Sequence variants of an antibody Fv against a bacterial DUF4926 domain-containing protein

Target sequence: MRPGDLLKTIRPIRSQKTGLVLPREGTFVRAVENMGRQLILVNFGSAGDEYLFPDEVLPEPSRS

Starting Fv: VH: QVQLVQSGAEVKKPGASVKVSCKASGYTFTSHALNWMRQAPGQGLEWMGWIRVSTGSPTYADKFQGRVTFTLDTSISTAYMELSRLRSDDTAVYYCARPDKRLKSEREYWGQGTLVTVSS VL: DVVMTQSPLSLPVTLGQPASISCRSSQSVEDSEGVTFLHWYLQKPGQSPQLLIYLEYYRESGVPDRFSGSGSGTDFTLKISRVEAEDVGVYYCMQSLNNRVTFGQGTKLEIK

The predicted pose of the binder on its target:
Amino acid sequence: MRPGDLLKTIRPIRSQKTGLVLPREGTFVRAVENMGRQLILVNFGSAGDEYLFPDEVLPEPSRS
Amino acid sequence: QVQLVQSGAEVKKPGASVKVSCKASGYTFTSHALNWMRQAPGQGLEWMGWIRVSTGSPTYADKFQGRVTFTLDTSISTAYMELSRLRSDDTAVYYCARPDKRLKSEREYWGQGTLVTVSS
Amino acid sequence: DVVMTQSPLSLPVTLGQPASISCRSSQSVEDSEGVTFLHWYLQKPGQSPQLLIYLEYYRESGVPDRFSGSGSGTDFTLKISRVEAEDVGVYYCMQSLNNRVTFGQGTKLEIK
């Protein structure tokens, strides 16, 4: 994944940071690896940024 | 069932080395990293470093650099921590821990701990 | 080294009442991209530590929602909305910025 890539959550997600249900679509910001834990930072527009596991999202389908 | 099973307690003299094993089961050994921590009796936790199991590439905490070595035997799904030139203040329970990496239903798991006693 | 200072060190609580544990870092635990590397662990009596909260806010899988984390600057808080008997143990905050990990000294929670 590259910064700005479009992502869709695999199911509705309630932010533990804000308590609100996140939009289904967001943009990839960056990967985070720390002590072997691997997460991604995803921007959900006005809902803000969230840390998710890579398996919680799918890329938006490319035209094919 | 994910498990990390560590080797038994050890008693060592100052200047010796100790090698603690951590045997993984219930998951693909190379799919996750392992961290090593220790806890002196009645004290808090101290991080020693981690190893990327897929590559065998270790990262050591500065305090332990030069005294600690992390190794693997992937044929038996086992990680090792060796600490050399032991001192009495190395007396502690040593832990291995596997971080979570995938879907939120996956957890971080810790071994049961290995008491290493260093006494003259 | 980043020093993590917890308060209180001993926390007697009545069953069903809230509890709050503070953790202060000696310097920022936020990286240049805004990621706050602050985590909370519980060590129950006779057990290995278990992760409760990672990256300030996020509960580990299987952790009840009565546990929550928050923070501002270098001050971080773990809250338990209603303490249950199984919550007894020692709570540690931990920072992992730049893979240079340090733990707080621990807060012993017990039922009075």

Numbering is sequential along each chain, and binder residues are labelled heavy or light. All complexes were predicted, and every effect on binding was inferred from those models rather than measured.

In the starting model, the target loop bearing M35 and G36 lay between the two antibody chains, with M35 against heavy N35 and W50 and light M94, S96 and V101. CDR-H3 met target R37, F53 and D55, and heavy R52 paired with target E33. CDR-L1 covered target strand residues R30, V32, N34 and Y51, while CDR-L2 reached target Q16, K17, E50 and Y51. Each variant was compared with its parent, the best design up to that point.

Variant 1. Light L55W enlarged a CDR-L2 leucine that rested against target Y51. The swap was computed to be unfavorable and was dropped. The tryptophan contacted target L39 instead of Y51, suggesting that the indole did not fit where the leucine had sat.

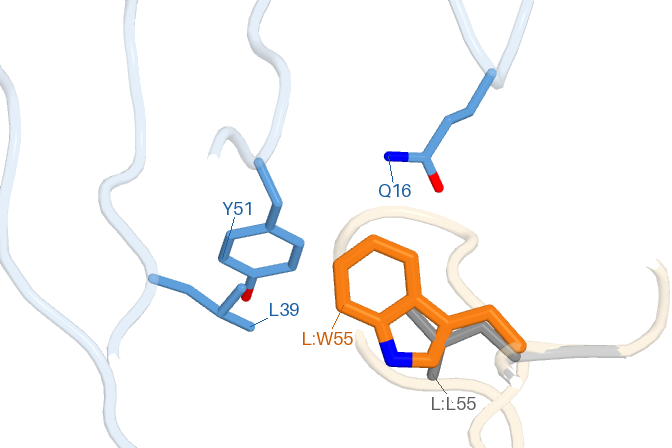
Light L55W near target Q16, L39 and Y51, with the old binder overlaid on the new pose (old side chain gray, new orange, target residues blue). Here and below, any dashes link polar atoms that lie close in one sampled model; the discussion ignores those that don't recur across predictions.

Variant 2. Light R59L/S96Q changed a CDR-L2 arginine hydrogen-bonded to target Q16 and a CDR-L3 serine that bonded to target N34 and touched M35. The modelled interface deteriorated, and the parent was retained. The leucine kept only its backbone bond to target Q16, while the glutamine still bonded to target N34 but no longer through its backbone. The heavy R102 salt bridge to target D55 and the light N99 bond to target M35 also disappeared. A thinner polar network was the likely cause, although neither swap was isolated.

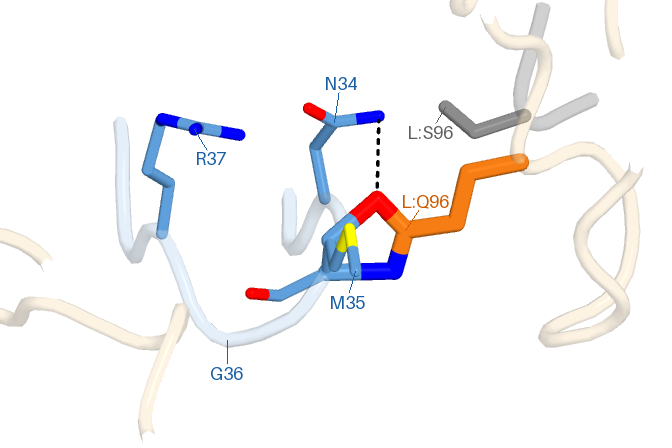
Light S96Q with target N34, M35, G36 and R37.

Variant 3. Heavy D100P/K101Y altered adjacent CDR-H3 residues. The aspartate formed a salt bridge with target R37 and touched F53, whereas the lysine only grazed target Q38, F53 and P54. This pair was computed to be favorable and was carried forward. The proline lay against target R37 and F53, and the tyrosine met target Q38 with both packing and a backbone-to-backbone hydrogen bond. Heavy R102 and K104 gained contacts as well, although heavy R102 and E108 lost salt bridges. Proline restricts the backbone and may have settled the loop into a closer fit, but its share could not be separated from the tyrosine's.

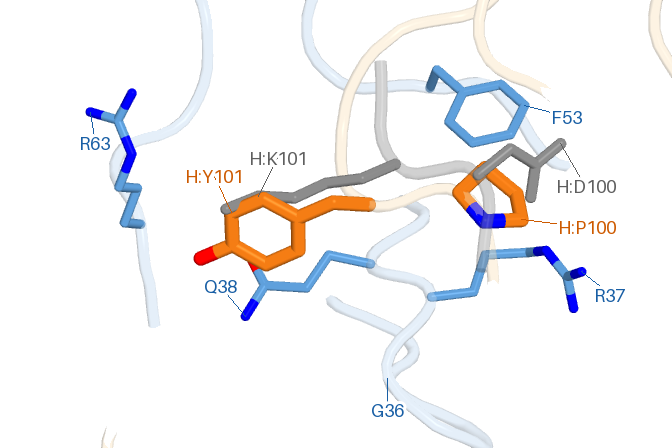
Heavy D100P/K101Y with target G36, R37, Q38, F53 and R63.

Variant 4. Heavy Y101K/light V101G restored the lysine beside target Q38 and removed a CDR-L3 side chain that touched target M35. The modelled interface was essentially unchanged in quality, so the parent stayed. The lysine preserved the packing and backbone bond at target Q38, while the glycine hardly reached target M35. Heavy E108 regained its salt bridge to target R37, and light N99 lost a bond to target N34. The swaps may each have been neutral, or their effects may have cancelled.

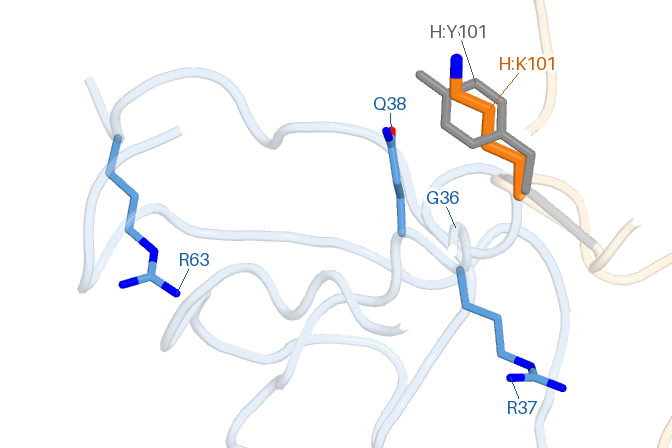
Heavy Y101K with target G36, R37, Q38 and R63.

Variant 5. Heavy P99W replaced a CDR-H3 proline seated against target G36. The modelled interface deteriorated sharply, and the swap was rejected. The tryptophan touched target M35 and R37, and light N99 gained contact with target M35, so lost packing was no obvious explanation. The bulky ring may have crowded the target loop, or CDR-H3 may have depended on the proline for its shape.

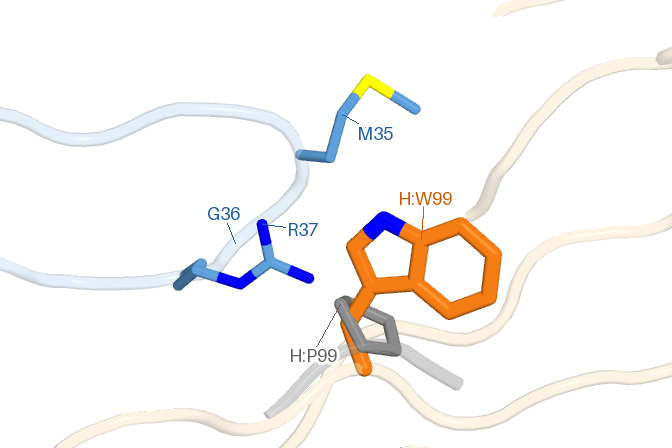
Heavy P99W with target M35, G36 and R37.

Variant 6. Heavy Y101R exchanged the tyrosine that lay against target Q38 and bonded to its backbone. Arginine was computed to be unfavorable here, and the tyrosine was kept. Both contacts with target Q38 persisted, and the changes elsewhere matched those of variant 4, leaving the difference unexplained. An uncharged aromatic ring may have suited this spot, near target R37 and R63, better than a flexible cation.

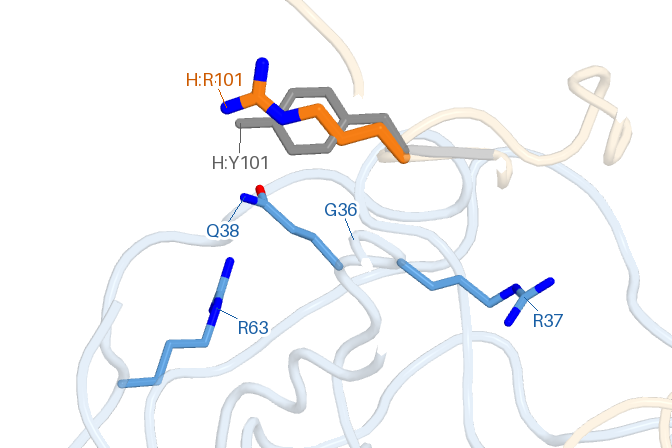
Heavy Y101R with target G36, R37, Q38 and R63.

Variant 7. Light E56V/V101G changed a CDR-L2 glutamate with no lasting target contact and the CDR-L3 valine beside target M35. The modelled interface improved, making this the new parent. Light V56 also stayed clear of the target, and light G101 only brushed target M35. The gains lay elsewhere: heavy E108 paired with target R37, light R59 bonded to target Q16, and light N99 touched target M35. The glycine may have given CDR-L3 room to settle around the methionine, but it had brought no net gain in variant 4, and neither swap was tested alone.

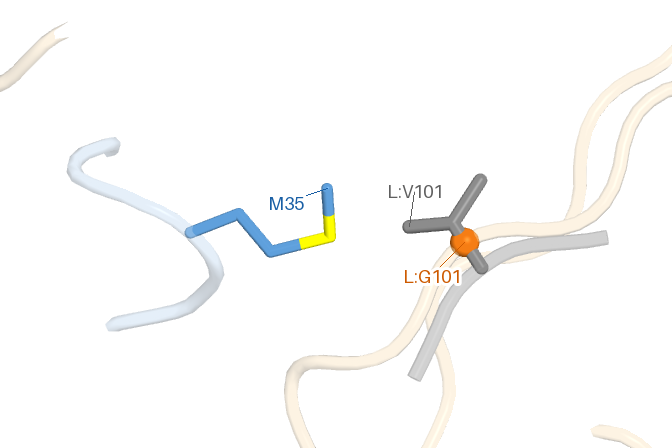
Light V101G with target M35.

Variant 8. Light Y58E/G101A replaced a CDR-L2 tyrosine that hydrogen-bonded to target E50 and to the backbone of Y51, against which it also lay. It also added a methyl group to the glycine skirting target M35. The combination was computed to be strongly unfavorable and was discarded. The glutamate lost the tyrosine's contacts and brought negative charge close to target E50, while the alanine remained marginal to target M35. Lost bonds and charge repulsion offered the likeliest explanation, though a cost from the alanine could not be excluded.

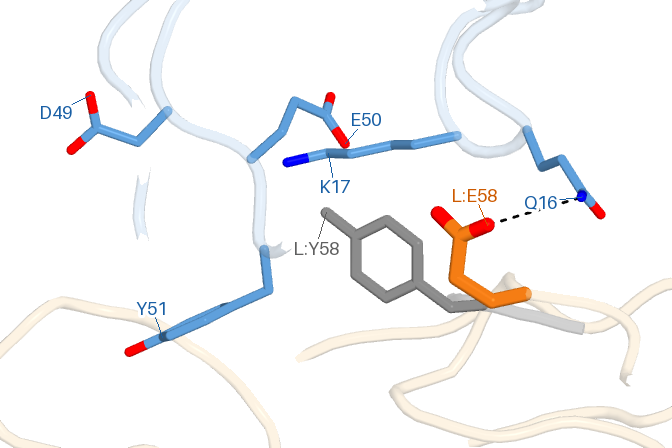
Light Y58E with target Q16, K17, D49, E50 and Y51.

Variant 9. Heavy Y101L/L103D changed the CDR-H3 tyrosine at target Q38 and the leucine resting on target D55, a helical residue. With these swaps the modelled interface deteriorated, and the parent stood. Heavy L101 maintained the packing and backbone bond at target Q38. Heavy D103 still touched target D55, but now set one carboxylate beside another. That repulsion probably contributed, as might the loss of the aromatic ring.

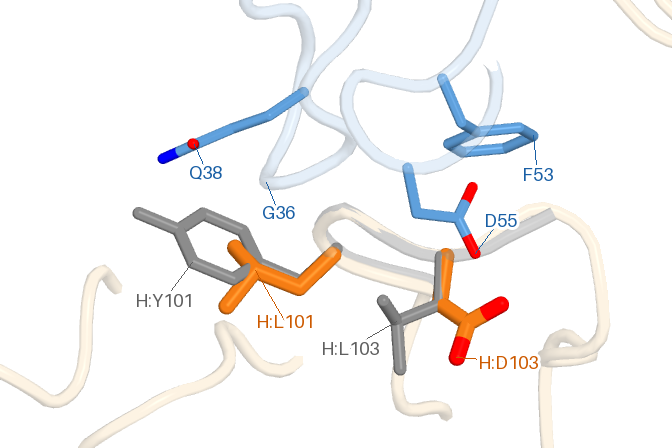
Heavy Y101L/L103D with target G36, Q38, F53 and D55.

Variant 10. Light Y54T/Y58G removed two tyrosines, one in the framework against target L39 and F53, the other in CDR-L2 bonded to target E50 and Y51. A large deterioration of the modelled interface followed, and neither swap was kept. The threonine scarcely reached target R37, and the glycine offered only a backbone bond to target Q16. Heavy P100 also lost contact with target F53, and a new salt bridge from light D31 to target R30 did not compensate. The small residues presumably left the hydrophobic surface of target L39, Y51 and F53 poorly covered.

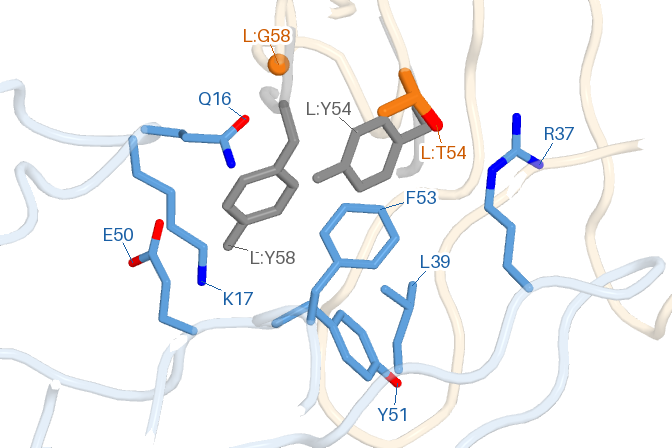
Light Y54T/Y58G with target Q16, K17, R37, L39, E50, Y51 and F53.

Variant 11. Heavy R102L/L103V replaced a CDR-H3 arginine that bonded to target Q38, touched P54 and shared a backbone bond with D55, together with the leucine lying on target D55. The computed effect was about neutral, and the parent was retained. Heavy L102 kept the contacts with target P54 and D55, and heavy V103 still touched target D55. Bonds to target Q38 were lost from heavy positions 101 and 102, while heavy P99 gained contact with target R37. This stretch appeared to tolerate nonpolar replacements that preserved its fit against the target helix.

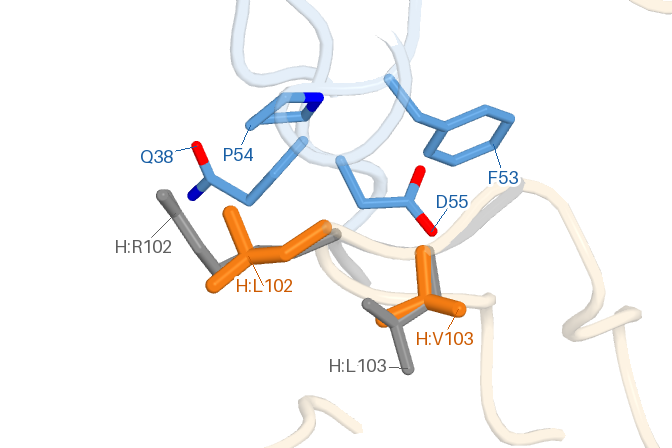
Heavy R102L/L103V with target Q38, F53, P54 and D55.

Variant 12. Heavy Y101W enlarged the aromatic residue lying against target Q38. The modelled interface neither improved nor deteriorated appreciably, so the tyrosine remained. Tryptophan kept the packing and backbone bond and also reached target R63. Either ring seemed adequate, and the extra contact brought no evident benefit.

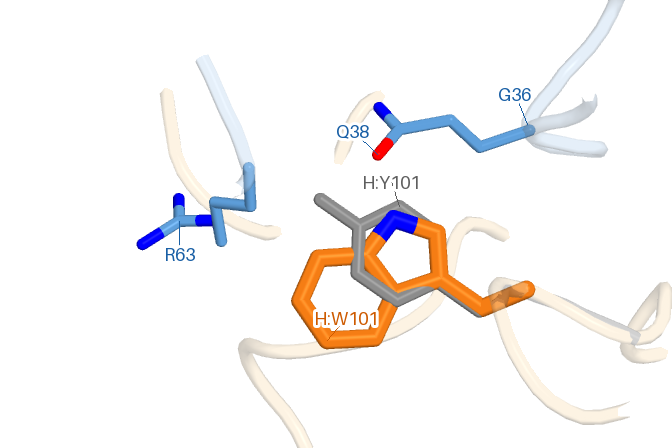
Heavy Y101W with target G36, Q38 and R63.

Variant 13. Light S96K lengthened the CDR-L3 serine that touched target M35 and bonded to N34 through both backbone and side chain. The swap was computed to be favorable and entered the parent. The lysine kept the backbone bond and the methionine contact, but the side-chain bond was lost, as was the heavy E108 salt bridge to target R37. The contacts did not account for the gain. One possibility was that lysine's methylene chain fitted against the methionine while sparing the backbone bond, which had been lost with glutamine in variant 2.

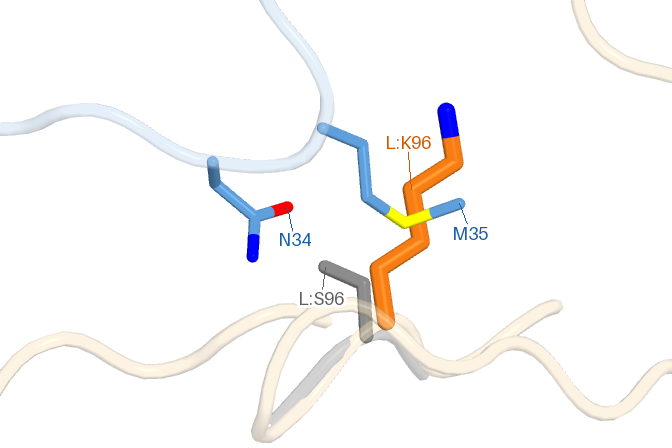
Light S96K with target N34 and M35.

Variant 14. Light E33D/V35P altered CDR-L1, where the glutamate held target R30 through a salt bridge, packing and a backbone bond, and the valine touched target V32 and Y51. The modelled interface deteriorated, and the pair was set aside. The aspartate retained only the backbone bond, the proline kept the valine's contacts, and light R59 lost a bond to target Q16. The shorter acid probably could not reach the arginine's charged tip, although proline may also have constrained the loop.

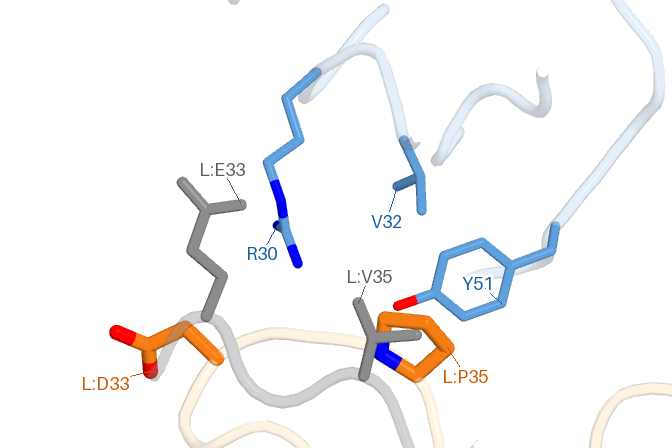
Light E33D/V35P with target R30, V32 and Y51.

Variant 15. Light V35L/Y57R changed the valine against target V32 and Y51 and a CDR-L2 tyrosine against target K17. Together they were computed to be strongly unfavorable, leaving the parent in place. Both new residues kept the same partners, but heavy R102 lost its salt bridge to target E60 and its bond to the backbone of target P61. The local contacts gave no clear reason. Arginine beside a lysine may have been repulsive, or the larger leucine may have shifted the pose.

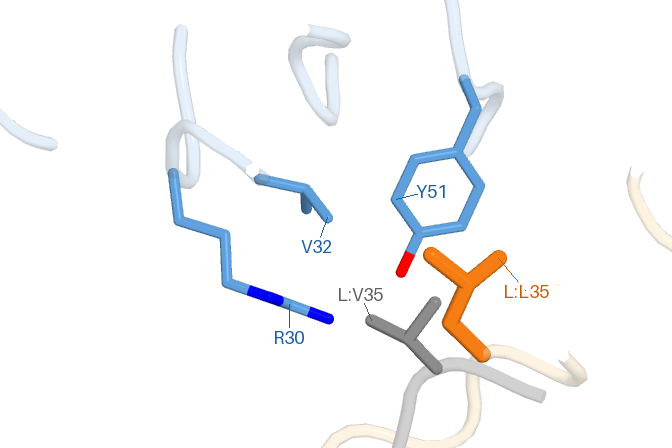
Light V35L with target R30, V32 and Y51.

The best design overall was variant 13, which carried heavy D100P/K101Y and light E56V/S96K/V101G. Its modelled interface was greatly improved over the start and was predicted with confidence.

Final Fv: VH: QVQLVQSGAEVKKPGASVKVSCKASGYTFTSHALNWMRQAPGQGLEWMGWIRVSTGSPTYADKFQGRVTFTLDTSISTAYMELSRLRSDDTAVYYCARPPYRLKSEREYWGQGTLVTVSS VL: DVVMTQSPLSLPVTLGQPASISCRSSQSVEDSEGVTFLHWYLQKPGQSPQLLIYLVYYRESGVPDRFSGSGSGTDFTLKISRVEAEDVGVYYCMQKLNNRGTFGQGTKLEIK

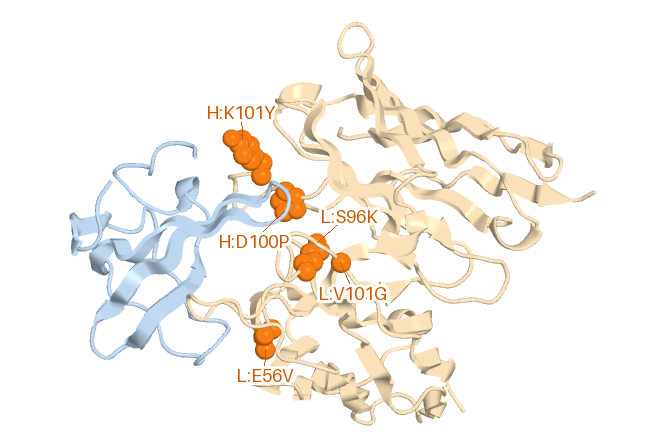
The final complex, with the target pale blue, the binder pale orange and side chains differing from the start as orange spheres.

Taken together, the predictions favored enclosing target M35 without crowding its loop. Heavy W47 and W50 and light K96 and N99 surrounded the methionine, and the two light residues also bonded to target N34, with glycine at light 101 and proline at heavy 99 nearby. In CDR-H3, they favored proline at heavy 100, against target R37 and F53, combined with an aromatic residue at heavy 101 beside target Q38. Heavy 102 and 103 tolerated nonpolar side chains. On the light chain, the preferred designs kept tyrosines at 54 and 58 and leucine at 55 over target L39, E50, Y51 and F53. They also kept light E33 at target R30, light V35 at target V32, light Y57 at target K17 and light R59 at target Q16, although most of this evidence came from paired swaps. The predictions argued against tryptophan at heavy 99 or light 55, arginine at heavy 101, small residues in place of light Y54 and Y58, acids facing target E50 or D55, and possibly a positive charge beside target K17.